An arginine at the end of a helix is the landmark of this site on a DUF4440 domain-containing protein. A second arginine lies on a nearby strand, and the helix itself exposes a run of nonpolar side chains. The binder is a nanobody (VHH). All structures and binding outcomes described here are computed predictions, not laboratory measurements.

Target sequence: MNPYLQEVIDLHEQIEALFRSGEAQVEGMVERFHPDFSMITPSGVEVGLQDVAVLFAQRAGSQPGLSIELTELQALAQWPDGALIRYRETHRRPGQDATTRISTALFSLQGDQVLWRHLHETWAA

Starting binder: QVQLVESGGGLVQPGGSLRLSCAASGFSFGDFLMTWVRQAPGKGPEWIAVISNGGVIYRTDSTKGRFTISRDNAKNTLYLQMTSLKPEDTALYYCAKTEIDDDDNFTSYRGPGTQVTVSS

Predicted starting complex, target first:
Amino acid sequence: MNPYLQEVIDLHEQIEALFRSGEAQVEGMVERFHPDFSMITPSGVEVGLQDVAVLFAQRAGSQPGLSIELTELQALAQWPDGALIRYRETHRRPGQDATTRISTALFSLQGDQVLWRHLHETWAA
Amino acid sequence: QVQLVESGGGLVQPGGSLRLSCAASGFSFGDFLMTWVRQAPGKGPEWIAVISNGGVIYRTDSTKGRFTISRDNAKNTLYLQMTSLKPEDTALYYCAKTEIDDDDNFTSYRGPGTQVTVSS
């Protein structure tokens, strides 16, 4: 498996577990991110790594029954120490309409560690 | 109106200890996640620790083992116990309440801060 695609999958398994039942550790998840990480949220707001840590902590255990499905994972570009990955992320919860976001993620490589460097997300139509 | 007022800062020698307090009003304190943030002269803000309603979720590596975040929901107060202080810890320390709505809009409230100066 492409290590950048695998990282997208692995982090989202942890997000699913964290949001569904609190069964992941925020500190360990934050370690997957470059210290200079930035993100454009689906609402168009730019946030940094500390904001992502707050989001993880706030949503821990808050979404019982959540499932996260990743589709259309692909590397748009890859170079010796990074990659640009595009994917779709669908959240489903009992009694609620599914939501989907389209995401483009920039990764850097430091040693053997794949780090999230930037993420841009939009709501899918 | 959300109000956060920090206290407990001051001048301290290296190796010393301080306990900061953040008095909260204008919201149901016990229902919200709270943070401590510091800003040294000429640097951007650095988030130190985040605490949920019932526990500690995240701490920065630079203060791990030396700083302890806690809260007393009955007193609407957030605390930061600092030990083994170093000159590098000199900064304005403030508490913050960050809210994230269902559309991922971030709203942050913070107080004016309390100065901590660690002088060799």
């Amino acid at each position: 498996m492409n290590p950048y695609l695998q990282e997208v999958i692995d982090l989202h398994e942890q997000i699913e577990a964290l949001f569904r039942s609190g069964e992941a550790q925020v500190e360990g998840m934050v370690e997957r991110f470059h210290p200079d990480f930035s993100m454009i949220t689906p609402s168009g707001v730019e946030v940094g790594l500390q904001d992502v840590a707050v989001l993880f902590a706030q949503r821990a255990g808050s979404q019982p029954g959540l499932s996260i499905e990743l589709t259309e994972l692909q590397a748009l570009a890859q170079w010796p120490d990074g990659a640009l990955i595009r994917y779709r992320e669908t959240h489903r919860r009992p009694g609620q309409d599914a939501t989907t976001r389209i995401s483009t993620a920039l990764f850097s490589l430091q040693g053997d560690q794949v780090l999230w460097r930037h993420l841009h997300e939009t709501w899918a139509a | 109106q959300v109000q956060l007022v920090e206290s407990g800062g001051g001048l301290v020698q290296p190796g010393g200890s301080l306990r900061l307090s953040c008095a909260a009003s204008g919201f149901s304190f016990g229902d919200f996640l709270m943070t401590w943030v510091r800003q040294a002269p000429g640097k951007g803000p650095e988030w130190i620790a985040v605490i949920s309603n019932g526990g500690v979720i995240y701490r920065t590596d630079s203060t791990k083992g030396r700083f302890t975040i806690s809260r007393d929901n009955a007193k609407n107060t957030l605390y930061l116990q600092m030990t083994s202080l170093k000159p590098e810890d000199t900064a304005l320390y403030y508490c913050a309440k960050t809210e994230i709505d269902d559309d991922d809009n971030f709203t942050s409230y913070r107080g004016p801060g309390t100065q901590v100066t660690v002088s060799s």

Numbering is sequential along each chain and follows no antibody scheme. At the start, binder Asp104 in CDR3 forms salt bridges with those arginines, target Arg59 and Arg101. Binder Leu33, Trp47, Thr98 and Ile100 gather around target Val54 on the helix, while binder Lys64 pairs with target Glu27. Each candidate is made from, and compared with, the parent sequence, meaning the best design up to that point.

The short version for p.Asp104Gly with p.Phe106Trp: binding is predicted to worsen. In the parent's CDR3, Asp104 meets target Thr41 as well as the arginines, and Phe106 rests on target Val47, Asp51 and Leu55. The candidate cannot be placed reliably. Removing one side chain or enlarging the other could each be responsible.

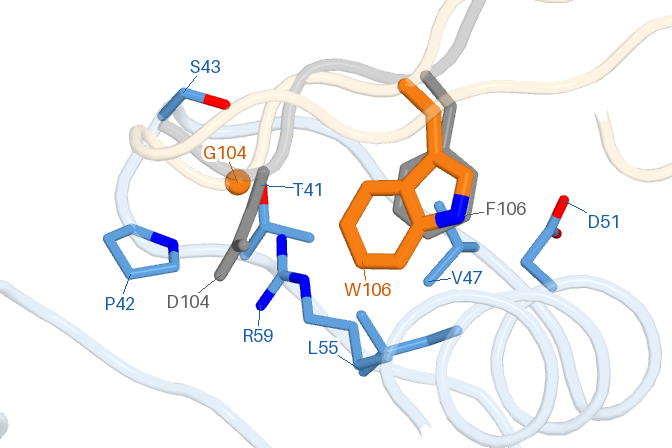
The p.Asp104Gly and p.Phe106Trp sites, with old side chains in gray, new ones in orange, and target residues including Thr41, Val47, Leu55 and Arg59 in blue. Only one of the repeated predictions is pictured each time, with dashes for its possible hydrogen bonds; the text goes by what most predictions agree on, which may be fewer bonds.

The modelled effect of p.Tyr58Thr with p.Asp103Leu is reduced target engagement. Binder Tyr58 in CDR2 covers target Val26, Glu27, Val30 and Ala53, whereas binder Asp103 in CDR3 only grazes target Ser43. No dependable complex emerges. Threonine may be too small to replace the ring, but the edits are not separated.

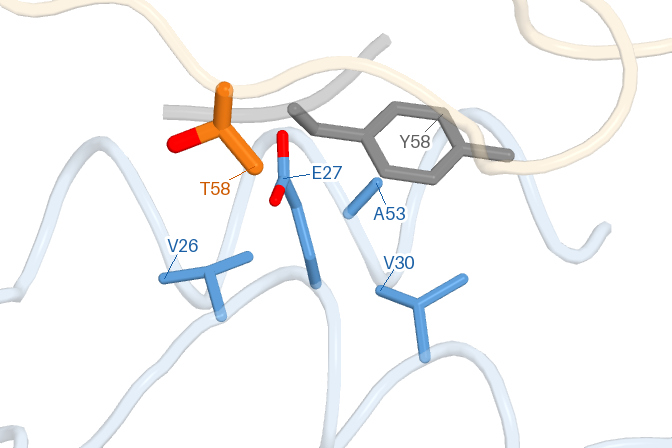
The p.Tyr58Thr site beside target Val26, Glu27, Val30 and Ala53.

For p.Asp101Gln, computed binding shows a loss relative to the parent sequence. This CDR3 residue has a backbone hydrogen bond with target Arg59, and the candidate's placement is uncertain. Glutamine could in principle keep such a bond, so the contacts do not explain the loss.

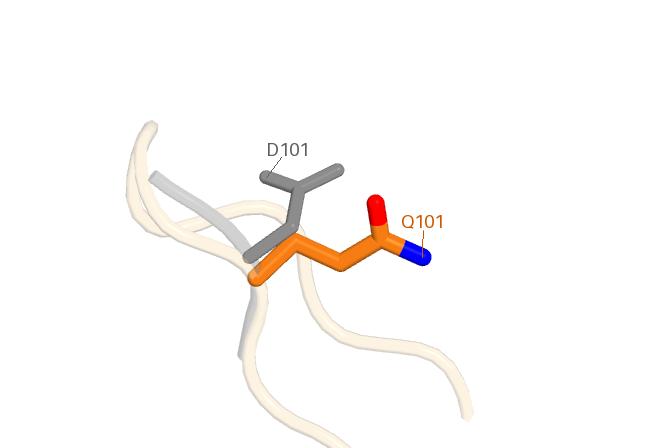
The p.Asp101Gln site, with no target residue near enough to draw.

The p.Asp104Gln candidate is expected to bind less strongly than the parent sequence. A neutral amide replaces the carboxylate facing target Arg59 and Arg101, and no convincing arrangement results. Glutamine may give up the charge attraction without offering useful nonpolar packing in return.

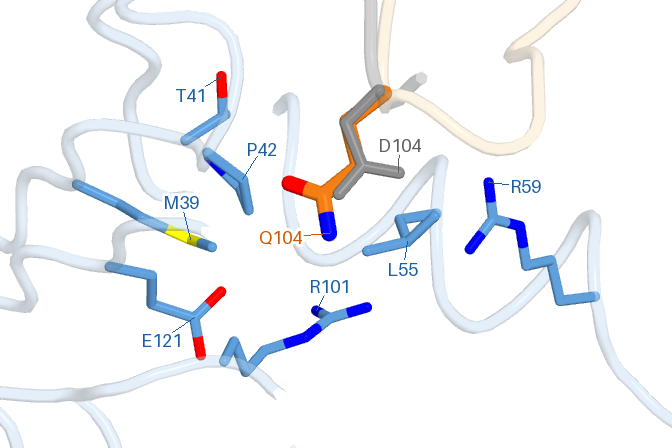
The p.Asp104Gln site among target residues including Thr41, Leu55, Arg59 and Arg101.

In short, p.Gly54Arg is predicted to improve binding. The CDR2 glycine has no lasting contact, while the arginine lies against target Gly61 and Ser62 in the loop after the helix. Binder Val56 also reaches target Ala60. The wider coverage apparently outweighs a new approach of like charges between binder Asp61 and target Glu27. The edit is carried forward.

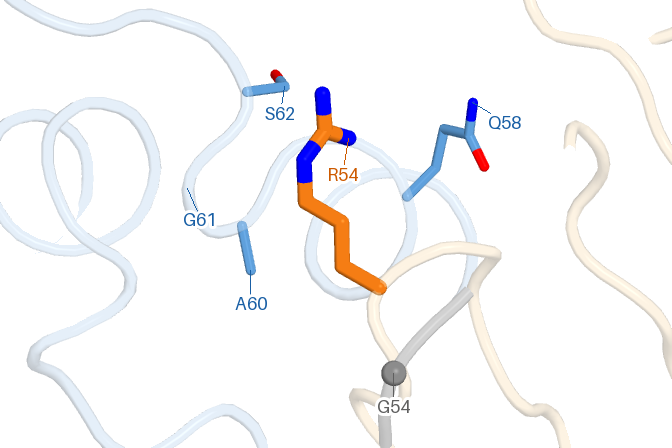
The p.Gly54Arg site near target Gln58, Ala60, Gly61 and Ser62, with the binders superimposed.

With p.Asn105Ile, modelled engagement is reduced. The CDR3 asparagine hydrogen-bonds to target Ser43; isoleucine's side chain cannot, and it settles on target Asp51 and Val54 instead. Binder Asp103 now meets target Thr41, Arg59 and Arg101, while binder Asp101 loses its backbone bond. This suggests that the asparagine helps keep the loop in register.

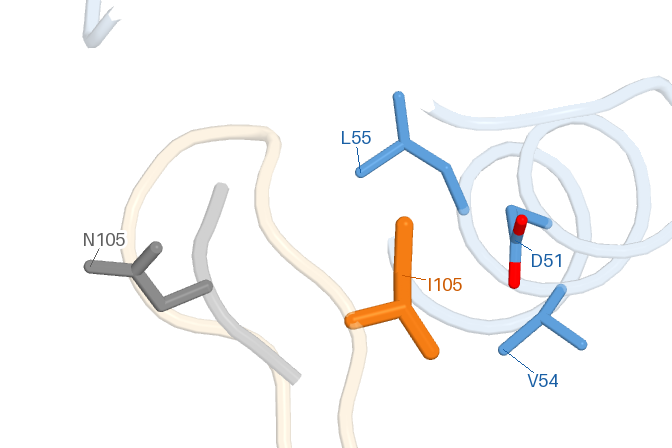
The p.Asn105Ile site near target Asp51, Val54 and Leu55, with the binders superimposed.

Binding computed for p.Tyr58Phe with p.Glu99Arg shows a gain over the parent sequence. Without its hydroxyl, the ring keeps target Val30 but trades its other partners for target Phe56 and Ala57. In CDR3, Glu99 has no stable contact and Arg99 just brushes target Gln58. Binder Trp47, Val50 and Ser52 gain packing, while binder Arg54 leaves the target loop and binder Asp61 moves clear of target Glu27. Neither edit can take sole credit, and both are kept.

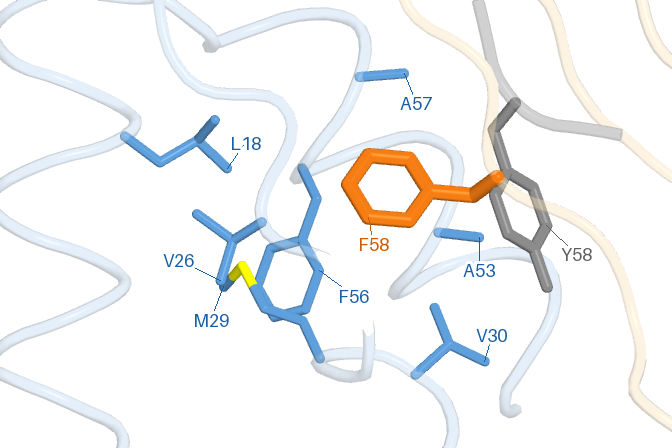
The p.Tyr58Phe site among target residues including Val26, Val30, Ala53, Phe56 and Ala57.

The p.Ser52Pro candidate is expected to bind far less strongly than the parent sequence. Binder Ser52 in CDR2 sits against target Ala57, and with proline there is no trustworthy placement. Proline restricts the backbone and lacks an amide hydrogen, so it may distort CDR2.

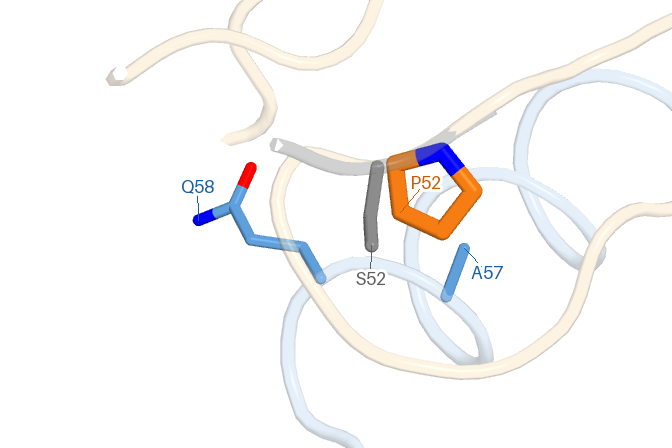
The p.Ser52Pro site near target Ala57 and Gln58, with the binders superimposed.

The short version for p.Phe106Pro: better predicted binding. The smaller ring retains target Val47 and Asp51 and releases target Val54. Binder Arg54 returns to the target loop and binder Phe58 meets target Glu27, as binder Trp47, Val50 and Ser52 give up their recent gains. Proline may steady a useful CDR3 shape. This candidate becomes the parent sequence.

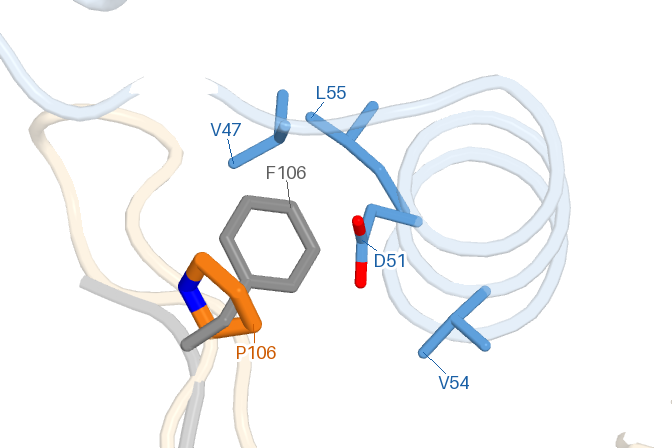
The p.Phe106Pro site beside target Val47, Asp51, Val54 and Leu55.

Modelled engagement after p.Asp103Thr is comparable to that of the parent sequence. The aspartate hydrogen-bonds to target Trp123, whereas threonine only skims target Ser43. That bond seems dispensable, or is offset by new packing from binder Val50, Ser52 and Phe58. The edit is not kept.

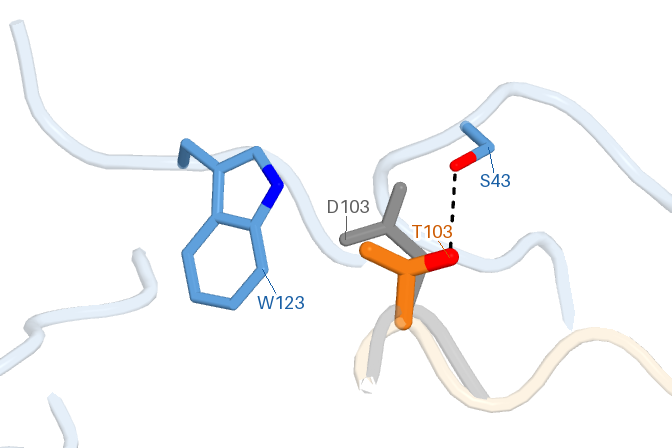
The p.Asp103Thr site beside target Ser43 and Trp123.

For p.Ser52Thr with p.Asn105Tyr, the computed result is a large loss of binding. In the parent, Ser52 lightly touches target Ala57 and Gln58, and Asn105 hydrogen-bonds to target Thr41 and Ser43 while resting on target Val45. The candidate finds no reliable position. Crowding at the helix, loss of the amide's bonds, or both could account for this.

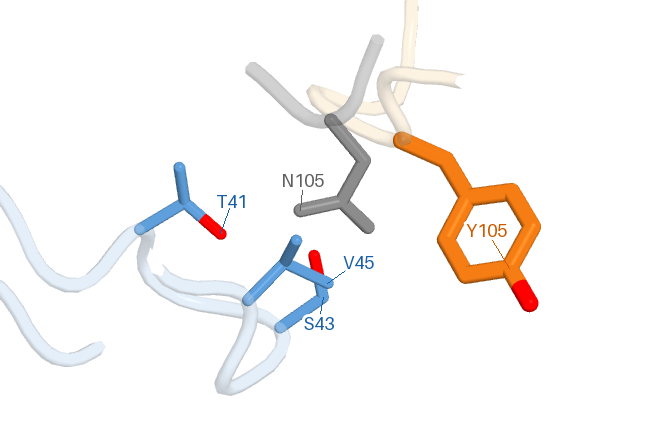
The p.Asn105Tyr site beside target Thr41, Ser43 and Val45.

The p.Arg99Tyr candidate is expected to bind about as strongly as the parent sequence. Tyrosine lies against target Gln58, which arginine scarcely reaches, but binder Arg54 slips off the target loop as CDR2 contacts rearrange. A positive charge at binder position 99 therefore looks unnecessary. The parent keeps its arginine.

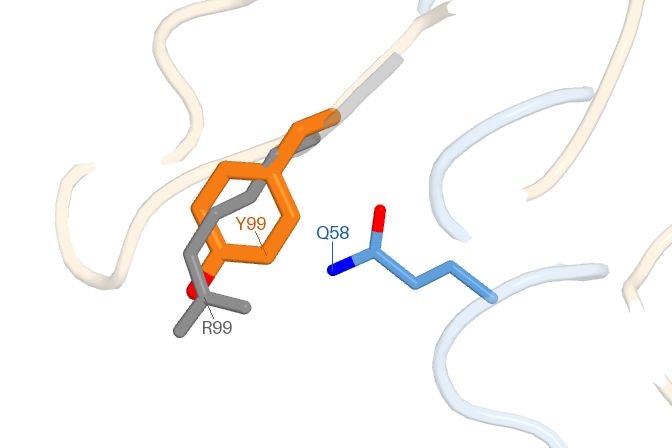
The p.Arg99Tyr site beside target Gln58.

In short, p.Ile100Lys with p.Pro106Phe gives much worse predicted binding. Lysine preserves binder Ile100's backbone bond to target Gln58 but loses its packing on target Val54, Leu55 and Gln58. The restored phenylalanine makes only glancing contact with target Asp51, Val54 and Leu55, and the binder shifts. A charge probably suits this nonpolar patch poorly, although undoing the favorable proline edit may share the blame.

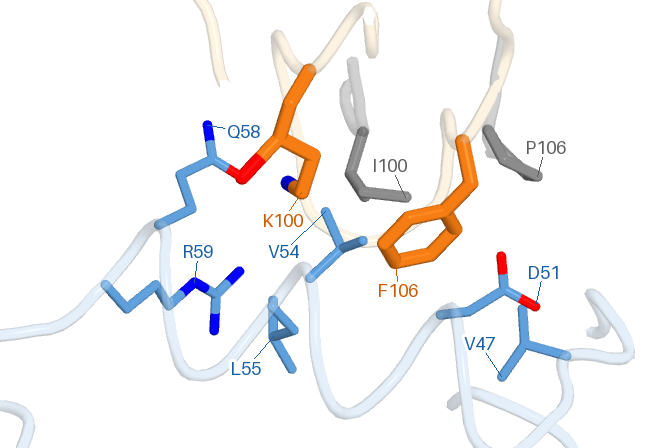
The p.Ile100Lys and p.Pro106Phe sites near target Val47, Asp51, Val54, Leu55, Gln58 and Arg59, with the binders superimposed.

Together, p.Phe58Tyr and p.Asp103Gln leave modelled engagement comparable to the parent's. Either ring covers target Val26, Glu27, Val30 and Ala53. Glutamine keeps the hydrogen bond to target Trp123 and adds packing there and on target Ser43. Each replacement appears to do its predecessor's job, and the parent sequence stands.

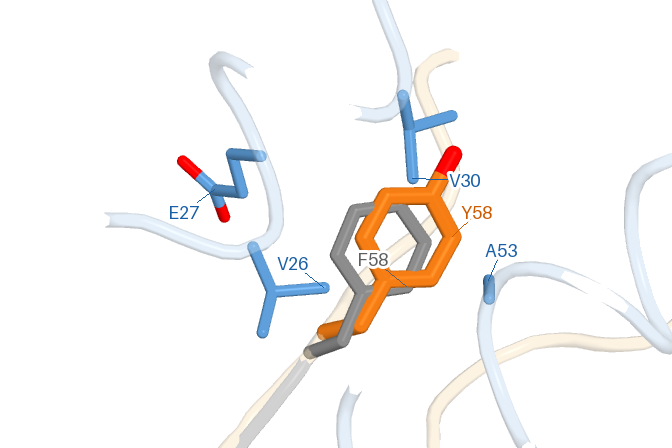
The p.Phe58Tyr site beside target Val26, Glu27, Val30 and Ala53.

Binding computed for p.Leu33Tyr shows a large loss relative to the parent sequence. In CDR1, tyrosine retains leucine's contacts with target Val54, Ala57 and Gln58 and adds hydrogen bonds to the target backbone at Ala57 and Gln58. However, binder Val56 loses target Ala57 and Ala60, and binder Arg54 loses target Ser62. The larger ring may prop CDR2 away, costing more than its bonds repay.

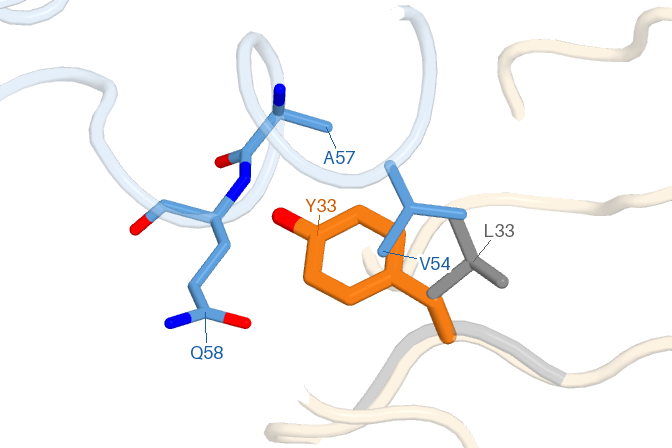
The p.Leu33Tyr site near target Val54, Ala57 and Gln58, with the binders superimposed.

The p.Ser52Arg candidate is expected to bind much less strongly than the parent sequence. Serine grazes target Ala57 and Gln58; arginine, for all its length, merely grazes target Val26 and Ala57. Binder Val50 and Ile57 gain packing, but binder Arg54 leaves the target loop and binder Val56 leaves target Ala57. CDR2 seems to rearrange around a side chain it has little room for.

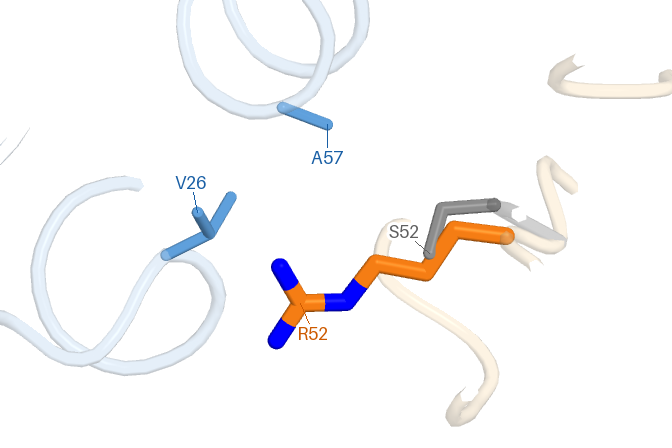
The p.Ser52Arg site near target Val26 and Ala57, with the binders superimposed.

The short version for p.Val50Ile: no predicted change in binding. This CDR2 valine hardly reaches target Val54 and Ala57, while isoleucine sits against target Ala53 and Val54. Binder Arg54 loses target Gly61 and binder Val56 loses target Ala60, which may cancel the benefit. Valine stays.

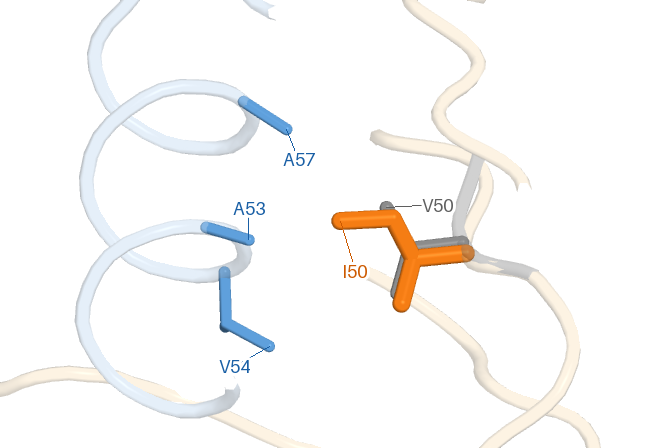
The p.Val50Ile site beside target Ala53, Val54 and Ala57.

With p.Asp104Leu, modelled engagement is comparable to that of the parent sequence. Aspartate pairs with target Arg59 and Arg101 but also lies near the like charge of target Glu121. Leucine forgoes both attraction and repulsion, keeps target Leu55, and adds target Thr41 and Pro42. Nonpolar packing may compensate in a way glutamine's does not, though that edit is made in an earlier parent. Aspartate is retained.

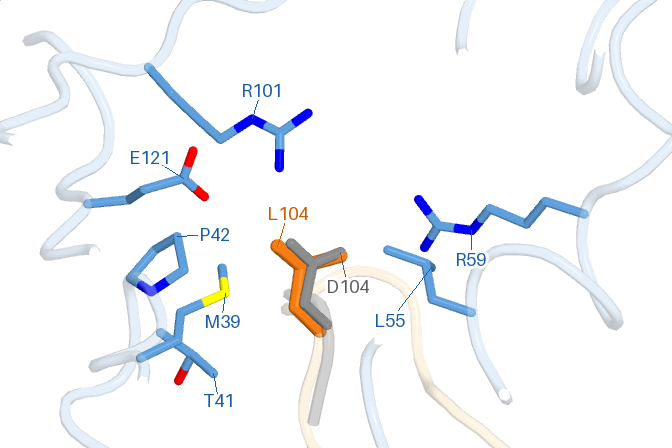
The p.Asp104Leu site among target residues including Thr41, Pro42, Leu55, Arg59, Arg101 and Glu121.

The best design overall carries p.Gly54Arg, p.Tyr58Phe, p.Glu99Arg and p.Phe106Pro. It is predicted to bind far better than the starting binder, with moderate confidence in the modelled interface.

Final binder: QVQLVESGGGLVQPGGSLRLSCAASGFSFGDFLMTWVRQAPGKGPEWIAVISNRGVIFRTDSTKGRFTISRDNAKNTLYLQMTSLKPEDTALYYCAKTRIDDDDNPTSYRGPGTQVTVSS

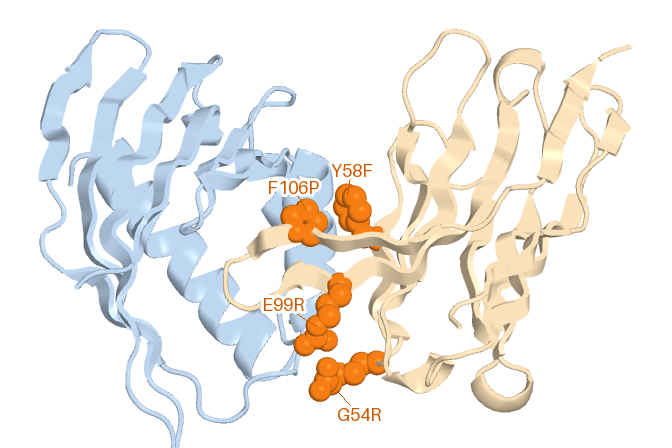
The whole final complex, with the target in pale blue, the binder in pale orange, and side chains that differ from the start as orange spheres.

Against this target, the predictions favor moderately sized nonpolar side chains over the helix bearing target Val54, Leu55 and Ala57. Binder Leu33 and Ile100 supply these, with a compact proline at binder position 106 over target Val47 and Asp51. In CDR2, they favor an aromatic ring at position 58, apparently either phenylalanine or tyrosine, a small serine at 52, and arginine at 54, within reach of target Gly61 and Ser62.

Along CDR3, the preferred residues include Asp101 and Asn105, whose amide suits the hydroxyls of target Thr41 and Ser43. Binder position 104 accepts either aspartate, which pairs with the target arginines, or leucine, which packs beside them. Binder positions 50, 99 and 103 tolerate some variation.

The changes to avoid in the binder are tyrosine at 33, proline or arginine at 52, glutamine at 101 or 104, and isoleucine at 105. Threonine at 58, lysine at 100 and tyrosine at 105 are also suspect, though each appears only alongside another edit. Above all, the predictions favor side chains that fit without displacing neighboring loops, since an added contact can accompany a poorer interface overall.